# Minibinder design against a dinitrogenase iron-molybdenum cofactor biosynthesis protein

The target is a dinitrogenase iron-molybdenum cofactor biosynthesis protein from Desulfovibrionales.

Target sequence: MKVAIPTVGTRVDEHFGHARTFTIFALNDANEVIEEETFFPPSGCGCKSTVGVTMQAKGVSIMLAGNIGQGAINKMAEHGITVIRGCEGEIRDVLTRWTNGEIKDQNILCNHEGCTH

Starting binder sequence: SNMSLKQKLWFYYDKFYPIIKAAKDLSKKDKDKFFNYLDDRMEEAEEKPKETKKKFKKQLKKTKNKDQKKMLKIFIKLIENA

Predicted starting complex, target first:
């Protein structure tokens, strides 16, 4: 299973639309990281359809993202990618919390009470 | 430039992102909401440019921050010229 995270440095990128780096983790059946890859979308083009196509081709099925619009979520779903929104902090911590079932798919956007802080 | 409409929209998204992120007259919540709105409109603009332009015009009427307004005006013009 492969999980992608929009990344700035070692942390989740706050805004998917601006993301210039994605970190892709390959997990085994024990949810241990067995591979890590960095993907750099083409400069000057943050085109989500290109990201979706590329992530799908790499075998990504899950994206752990910060702020992202519902339309962008739907677009990723067209490429077989389930998006978990409202993630923040260190990408390794976010990944670990997700594999432990501590992060659920939530339709709670960061502009309401209950947003991940 | 030989950029497509999509490339032009994303180019200006990237130019305005740090400016709007740094804006002192907008709360973090308002900035996040605006960028989520833009994420959705960027996906629509490729397939439904006329409808997306209409939505940008509606948003422009509600927008008070000068940099957000400038960005929306540029997006509207880019769609009109496509």
């Amino acid at each position: 299973m492969k999980v992608a995270i929009p990344t700035v440095g070692t942390r989740v990128d706050e805004h998917f639309g601006h993301a210039r780096t994605f970190t892709i983790f390959a997990l085994n059946d024990a949810n241990e990281v067995i591979e890590e890859e960095t993907f750099f979308p083409p400069s000057g083009c943050g085109c989500k359809s290109t990201v979706g196509v590329t992530m799908q081709a790499k075998g990504v099925s899950i994206m752990l993202a910060g702020n992202i619009g519902q339309g962008a979520i739907n677009k990723m779903a067209e490429h077989g990618i389930t998006v978990i929104r409202g993630c923040e902090g260190e990408i390794r911590d976010v990944l670990t919390r997700w594999t432990n079932g501590e992060i659920k798919d939530q339709n709670i956007l960061c502009n309401h009470e209950g947003c991940t802080h | 430039s030989n950029m497509s409409l999509k490339q032009k929209l994303w180019f200006y998204y990237d130019k305005f992102y740090p400016i709007i992120k740094a804006a002192k007259d907008l709360s973090k919540k308002d900035k996040d909401k605006f960028f989520n709105y833009l994420d959705d409109r960027m996906e629509e603009a490729e397939e439904k440019p006329k409808e997306t332009k209409k939505k940008f015009k509606k948003q422009l009427k509600k927008t008070k921050n000068k940099d957000q307004k400038k960005m929306l005006k540029i997006f509207i013009k880019l769609i009109e010229n496509a």

All structures and outcomes here come from computational prediction, and none is measured in an assay.

## The helix faces near target Gly17 and His15

The first candidate makes the mutation Tyr13→Leu in the binder's first helix, where the tyrosine lies against target Gly17 and His18. Predicted affinity is lower, and the starting design remains the incumbent. The variant has no reliable placement on the target. A flat ring may cover a glycine and a histidine better than a branched aliphatic side chain does.

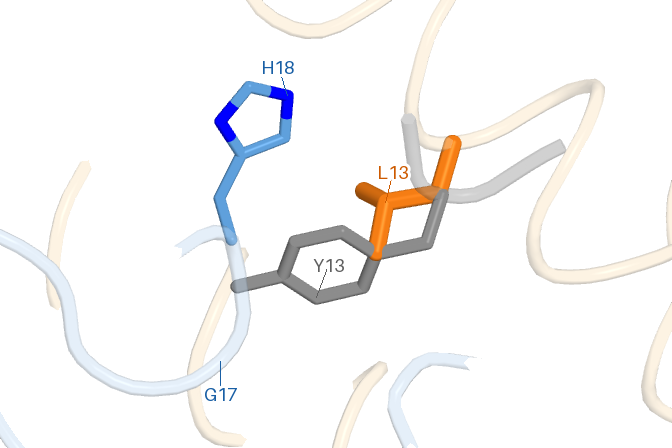
Tyr13→Leu beside target Gly17 and His18, with the old side chain in gray, the new one in orange and target residues in blue. In every panel, a dashed line is a polar contact in that particular model; a bond that most other predictions lack is treated as absent in the text.

In the second helix, Asp39→Pro replaces a residue that hydrogen bonds to the backbone of target Gly17 and touches target Lys48. The mutation is predicted to be damaging. No clear binding arrangement emerges, plausibly because proline both removes the carboxylate and interrupts the helix's own hydrogen bonding.

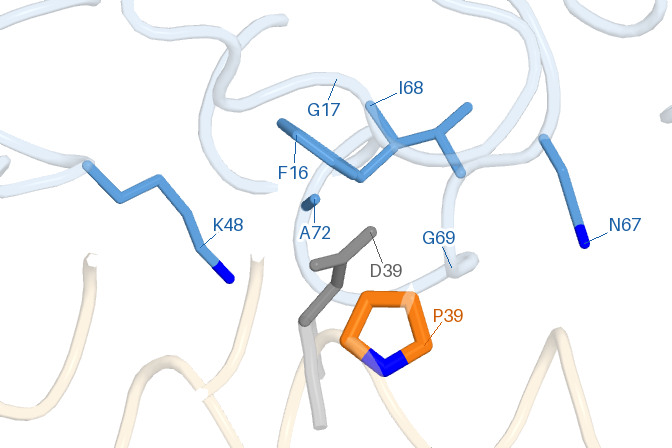
Asp39→Pro with target Phe16, Gly17, Lys48 and nearby residues.

Asp40→Leu alters the neighboring binder position, which only grazes target Gly71 and Ala72. The result is a predicted loss, with the binder's position uncertain. Such light contacts do little to explain it, although leucine may be a poor partner for exposed polar backbone.

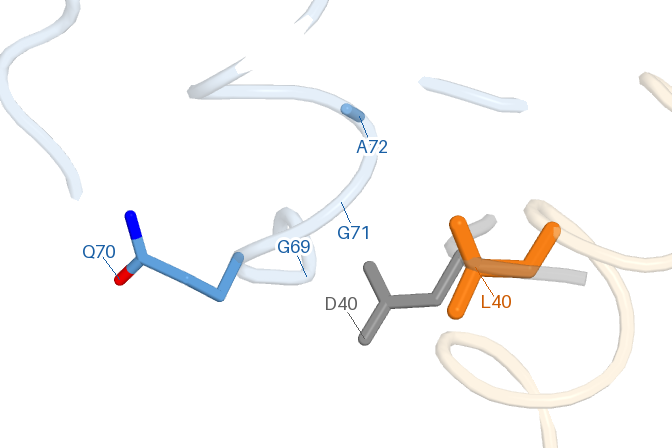
Asp40→Leu beside the target stretch from Gly69 to Ala72.

The next candidate combines Lys28→Leu, Lys29→Gln, Asp32→Thr and Phe35→Gln. Neither lysine consistently reaches the target, but Asp32 hydrogen bonds to target His15 and touches target Asn67, and Phe35 rests on the same histidine. Predicted affinity is lower and the complex is poorly defined. Disturbing both histidine contacts is a possible cause, though no single mutation can be blamed.

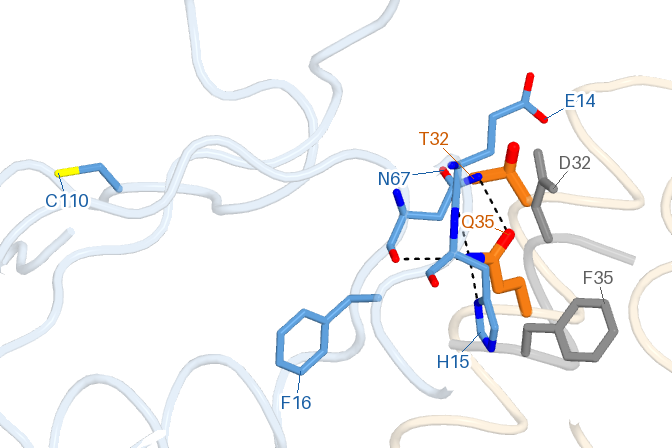
Phe35→Gln and Asp32→Thr near target Glu14, His15, Phe16 and Asn67.

Lys33→Gln removes a charge from a second-helix position with no lasting target contact. It is predicted to be tolerated, leaving the design about level with the incumbent, and is not kept. Glutamine finds no regular partner either, which probably explains the indifference.

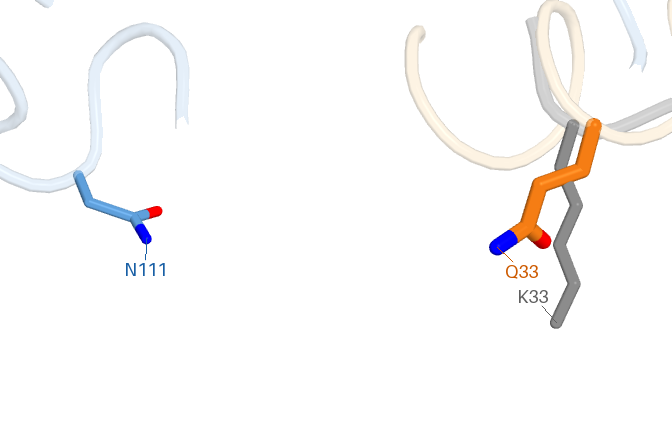
Lys33→Gln shown with target Asn111.

Tyr17→Arg, Asp32→Tyr, Asn36→Met and Glu47→Asp come together. In the incumbent, Tyr17 lies against target His15 and His18, Asp32 engages target His15 and Asn67, Asn36 meets target Gly69, and Glu47 has no stable partner on the target. The set brings a predicted loss. Its new contacts cannot be assigned, but changing the side chains around the target histidines may spoil their fit.

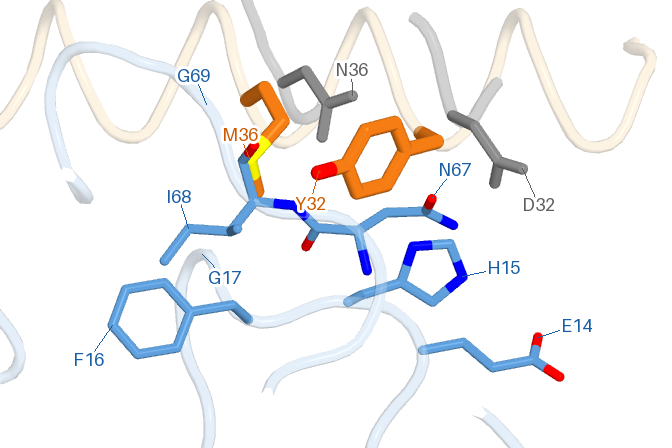
Asn36→Met and Asp32→Tyr among target residues including His15, Asn67 and Gly69.

Another candidate carries Asp32→Leu, Lys33→Arg, Phe35→Arg and Glu46→Lys. Of the original residues, only Asp32 and Phe35 regularly touch the target, both at His15 and the aspartate also at Asn67. This combination is predicted to be damaging, and the binder has no settled orientation. Losing those contacts could be responsible, as could the considerable shift toward positive charge.

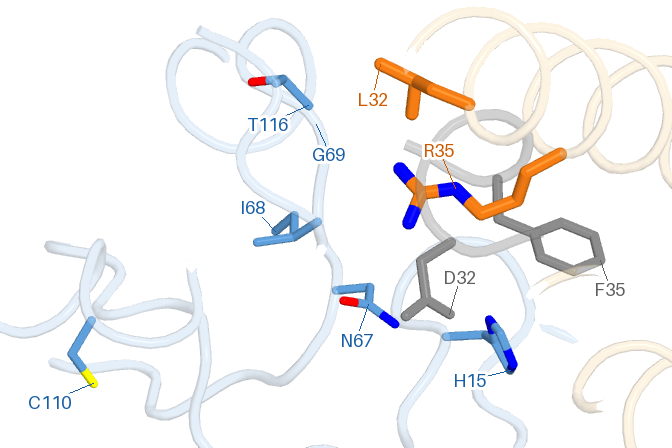
Phe35→Arg and Asp32→Leu with target His15, Asn67, Ile68 and Gly69.

Trp10→Gln, Phe35→Ser, Asp39→Trp and Asp40→Gln span both helices. Trp10 covers target Gly17, Gly46 and Cys47, while Phe35 meets target His15, Asp39 engages target Gly17 and Lys48, and Asp40 brushes target Gly71 and Ala72. Predicted affinity is lower. With no dependable bound structure and so many contacts altered at once, the cause remains open.

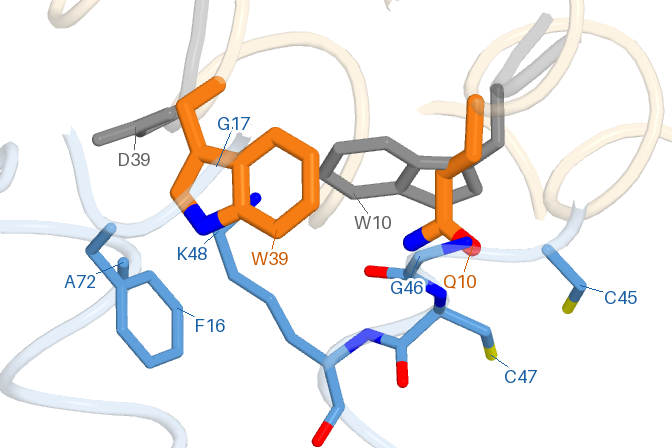
Asp39→Trp and Trp10→Gln, with the variant laid onto the earlier design's pose, near target Gly17, Gly46, Cys47 and Lys48.

The following candidate makes Tyr13→Glu, Tyr17→Gln, Asn36→Trp and Glu43→Ser. Between them the tyrosines cover target His15, Gly17 and His18, while Asn36 touches target Gly69 and Glu43 touches target Lys48. The outcome is a predicted loss, without a trustworthy placement. Removing both rings is a plausible contributor, consistent with Tyr13→Leu, but its effect cannot be separated from the rest.

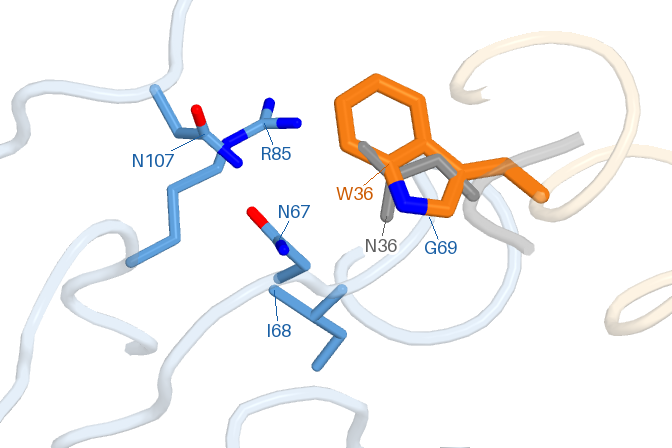
Asn36→Trp near target Asn67, Ile68 and Gly69.

## The first helix, target Gly46 and target Arg20

Trp10→Tyr puts a smaller aromatic side chain where the binder's indole meets target Gly17, Gly46 and Cys47. Predicted affinity is essentially unchanged, so the incumbent stays. The tyrosine lies against target Gly46 and hydrogen bonds to its backbone and to target Lys48. Elsewhere, binder Asp32 gains a hydrogen bond to target Asn67, and binder Asp39 loses its bond to the target Gly17 backbone. The new polar contacts may roughly offset what is given up.

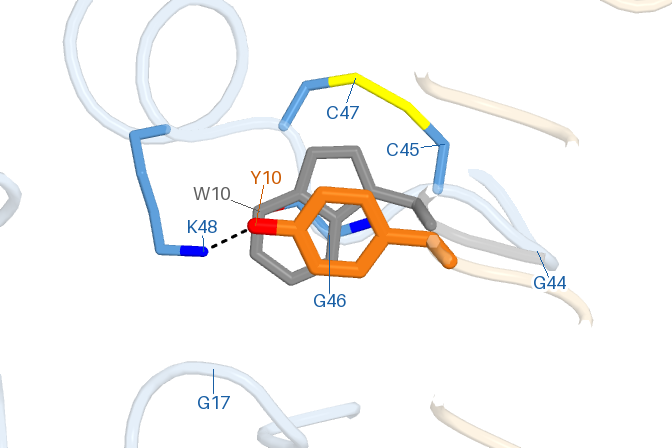
Trp10→Tyr beside target Gly17 and the stretch from Gly44 to Lys48.

Trp10→Lys replaces the same indole with a flexible, positively charged side chain. This is a large predicted gain, and the candidate becomes the incumbent. Lys10 hydrogen bonds to the backbone of target Gly17 and runs along target Gly44 and Gly46. Glycines leave backbone carbonyls accessible, and a slender chain tipped with an ammonium group may reach them more easily than a ring. The bond changes at binder Asp32 and Asp39 seen with tyrosine recur here, so they alone are unlikely to explain the gain.

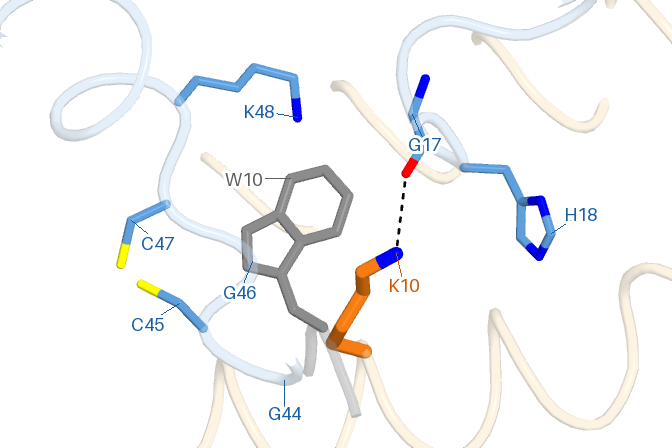
Trp10→Lys with target Gly17, His18 and Gly44 through Lys48.

On the Lys10 incumbent, Asp14→Tyr changes a first-helix residue that forms a salt bridge with target Arg20. Predicted affinity is lower. The binder shifts, placing Tyr14 against target Met1, Ser61, Ile62 and Thr82, with a backbone hydrogen bond to target Trp98. Binder Lys10 leaves target Gly44 and Gly46, and binder Asn36 loses a bond to the target Ile68 backbone. The salt bridge therefore seems to help hold the original orientation.

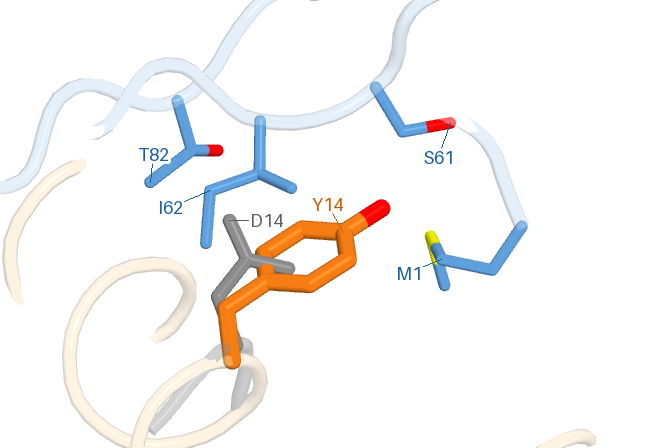
Asp14→Tyr, with the old binder laid onto the new pose, near target Met1, Ser61, Ile62 and Thr82.

## The acidic face of the second helix

Asp39→Glu lengthens by one methylene a binder side chain that now touches target Gly17 and forms a salt bridge with target Lys48. The mutation is predicted to be severely damaging, and no convincing complex forms. Since the charge is preserved, geometry is the likelier problem: in this background, the longer acid may not fit where aspartate does.

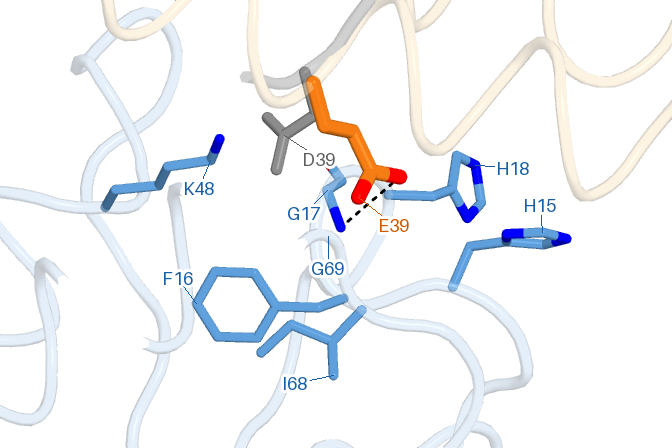
Asp39→Glu among target residues including Phe16, Gly17, Lys48 and Gly69.

Asp40→Trp changes a residue that, in this incumbent, sits against target Gly69 and Gly71 and hydrogen bonds to the backbone of target Gly71 and Ala72. A large predicted loss follows, with the binding mode unresolved. Aspartate is well suited to accepting bonds from backbone amides at the start of a helix. An indole cannot do that, and may also crowd the site.

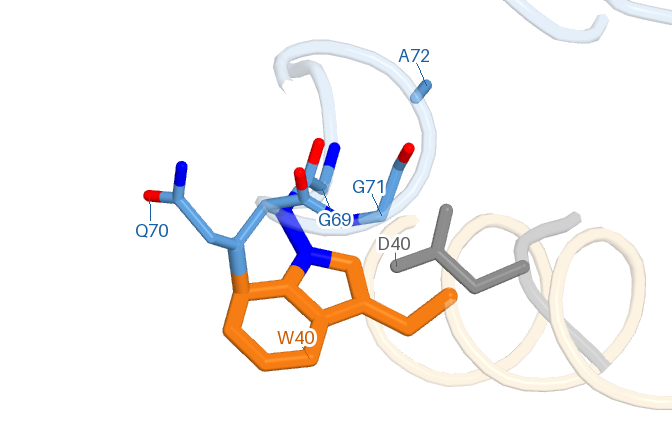
Asp40→Trp beside target Gly69, Gln70, Gly71 and Ala72.

The next candidate combines Lys21→Leu, Asp39→Glu, Arg41→Pro and Glu43→Asp. Lys21, in the first helix, forms a salt bridge with target Glu14, and Asp39 contacts target Gly17 and Lys48. Arg41 has no persistent target contact, while Glu43 touches target Lys48 and Lys75. Predicted affinity is higher, and all four mutations pass into the incumbent.

Glu39 now lies against target Phe16 and Ile68 and hydrogen bonds to the target Gly69 backbone. Asp43 meets target Cys47 and Lys48 and bonds to both the backbone and side chain of target Ser49. Leu21 only skims target His15, and Pro41 stays out of regular contact. Binder Asp40 gives up its packing against target Gly69 and its bond to target Gly71 for a salt bridge with target Lys48. Binder Tyr13 gains a bond to the target His18 backbone, while binder Lys10 loses contact with target Gly46.

Asp39→Glu is thus a large predicted loss alone but part of a gain here. Perhaps the accompanying changes let the acids redistribute, with Asp40 taking over the salt bridge as Glu39 moves to another site. No individual mutation can take the credit.

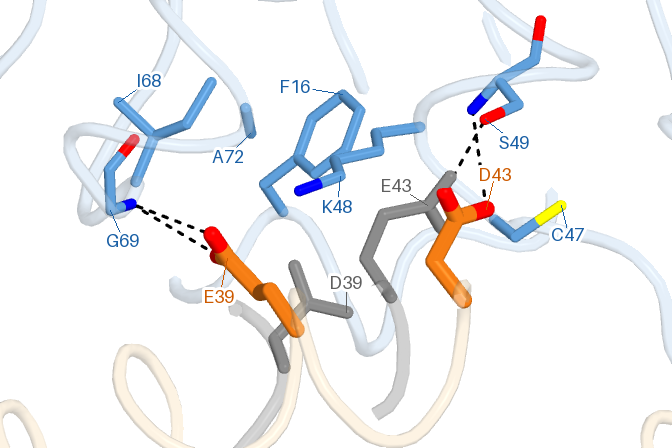
Asp39→Glu and Glu43→Asp with target Phe16, Cys47, Lys48, Ser49, Ile68 and Gly69.

## The target loops around Gly44 and Ile68

Lys6→Ile alters a residue early in the first helix that rests on target Cys47. It is predicted to be advantageous and is carried forward. Ile6 sits against target Gly44. Binder Lys10 trades its contact with that glycine and its bond to target Gly17 for hydrogen bonds to the backbone of target Ser43 and Cys45. Binder Asp43 switches its backbone bond from target Ser49 to Cys47. A compact hydrophobic side chain may seat this loop better against its polar partners.

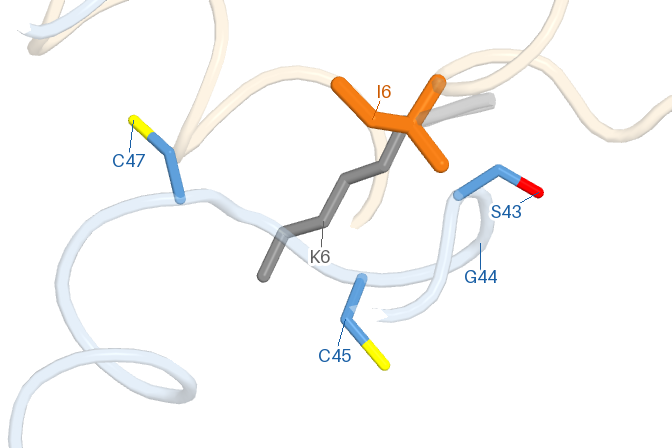
Lys6→Ile beside target Ser43, Gly44, Cys45 and Cys47.

Glu39→Ile replaces the binder acid that touches target Phe16 and Ile68 and bonds to the target Gly69 backbone. Predicted affinity is much lower. Isoleucine still reaches target Phe16 and also meets target Lys48, but its side chain cannot hydrogen bond. Binder Asp32 also ends up near the like charge of target Glu14. The missing bond and this repulsion probably both contribute.

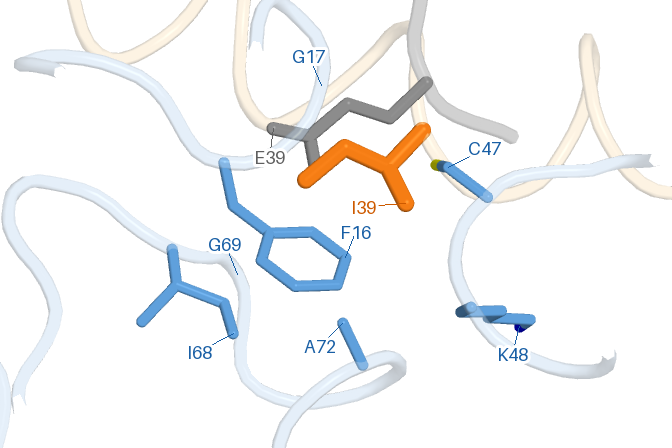
Glu39→Ile among target residues including Phe16, Lys48, Ile68 and Gly69.

Asp32→Glu extends the second-helix residue that hydrogen bonds to target His15 and Asn67 and nestles against the latter. The predicted loss is large, and the binder can no longer be placed with confidence. As the charge is unchanged, those bonds likely depend on the shorter reach of aspartate.

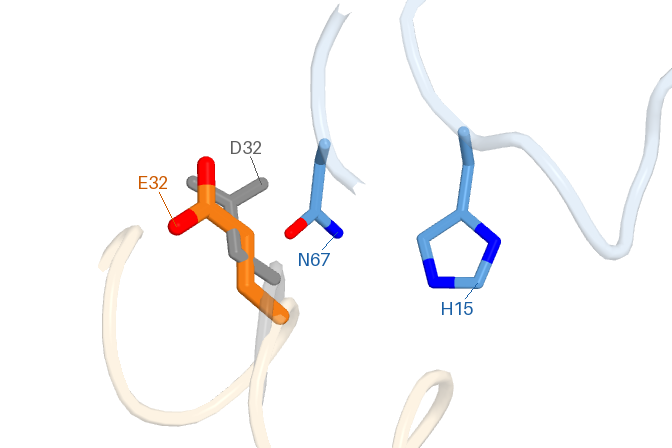
Asp32→Glu with target His15 and Asn67.

## The whole interface

The best design carries Lys6→Ile, Trp10→Lys, Lys21→Leu, Asp39→Glu, Arg41→Pro and Glu43→Asp. Its predicted affinity is far higher than that of the starting binder, and its interface is modelled with confidence.

Final binder sequence: SNMSLIQKLKFYYDKFYPIILAAKDLSKKDKDKFFNYLEDPMDEAEEKPKETKKKFKKQLKKTKNKDQKKMLKIFIKLIENA

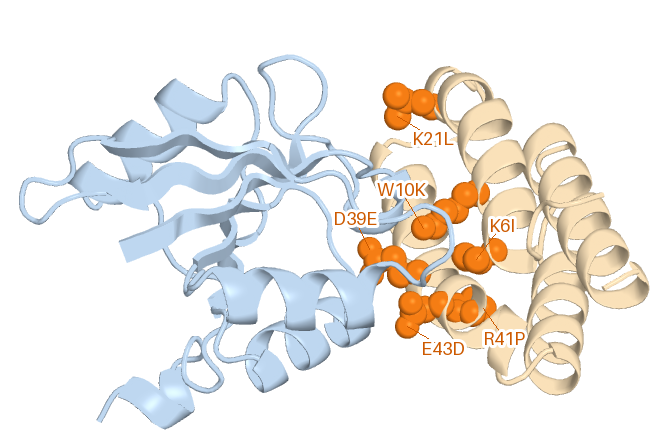
The final complex, with the target in pale blue, the binder in pale orange and side chains that differ from the start as orange spheres.

On the binder's first helix, the predictions favor lysine at position 10, where it donates hydrogen bonds to target backbone, over either aromatic residue tried. They also prefer isoleucine to lysine at position 6, beside target Gly44. Binder Gln7 touches that glycine and bonds to target Ser43, though no alternative is tested. Asp14 is best kept opposite target Arg20. The rings of binder Tyr13, Tyr17 and, from the second helix, Phe35 cover the target's His15 to His18 stretch, although only Tyr13 is tested alone.

On the second helix, the predictions favor acids of particular lengths. Asp32 serves target His15 and Asn67, Glu39 reaches the target Gly69 backbone, Asp40 pairs with target Lys48, and Asp43 bonds to the backbone of target Cys47 and Lys48. Binder Asn36 adds contact with target Ile68 and Gly69. Glu39 is supported only in company with Leu21, Pro41 and Asp43, so these are best transferred together, without reading Pro41 as a general case for proline in a helix.

The predictions argue against hydrophobic replacements for the acids at binder positions 14, 39 and 40, against proline at 39, and against lengthening Asp32. Overall, they favor a binder that covers the target's histidines with aromatic rings and meets its exposed backbone with polar side chains of suitable reach.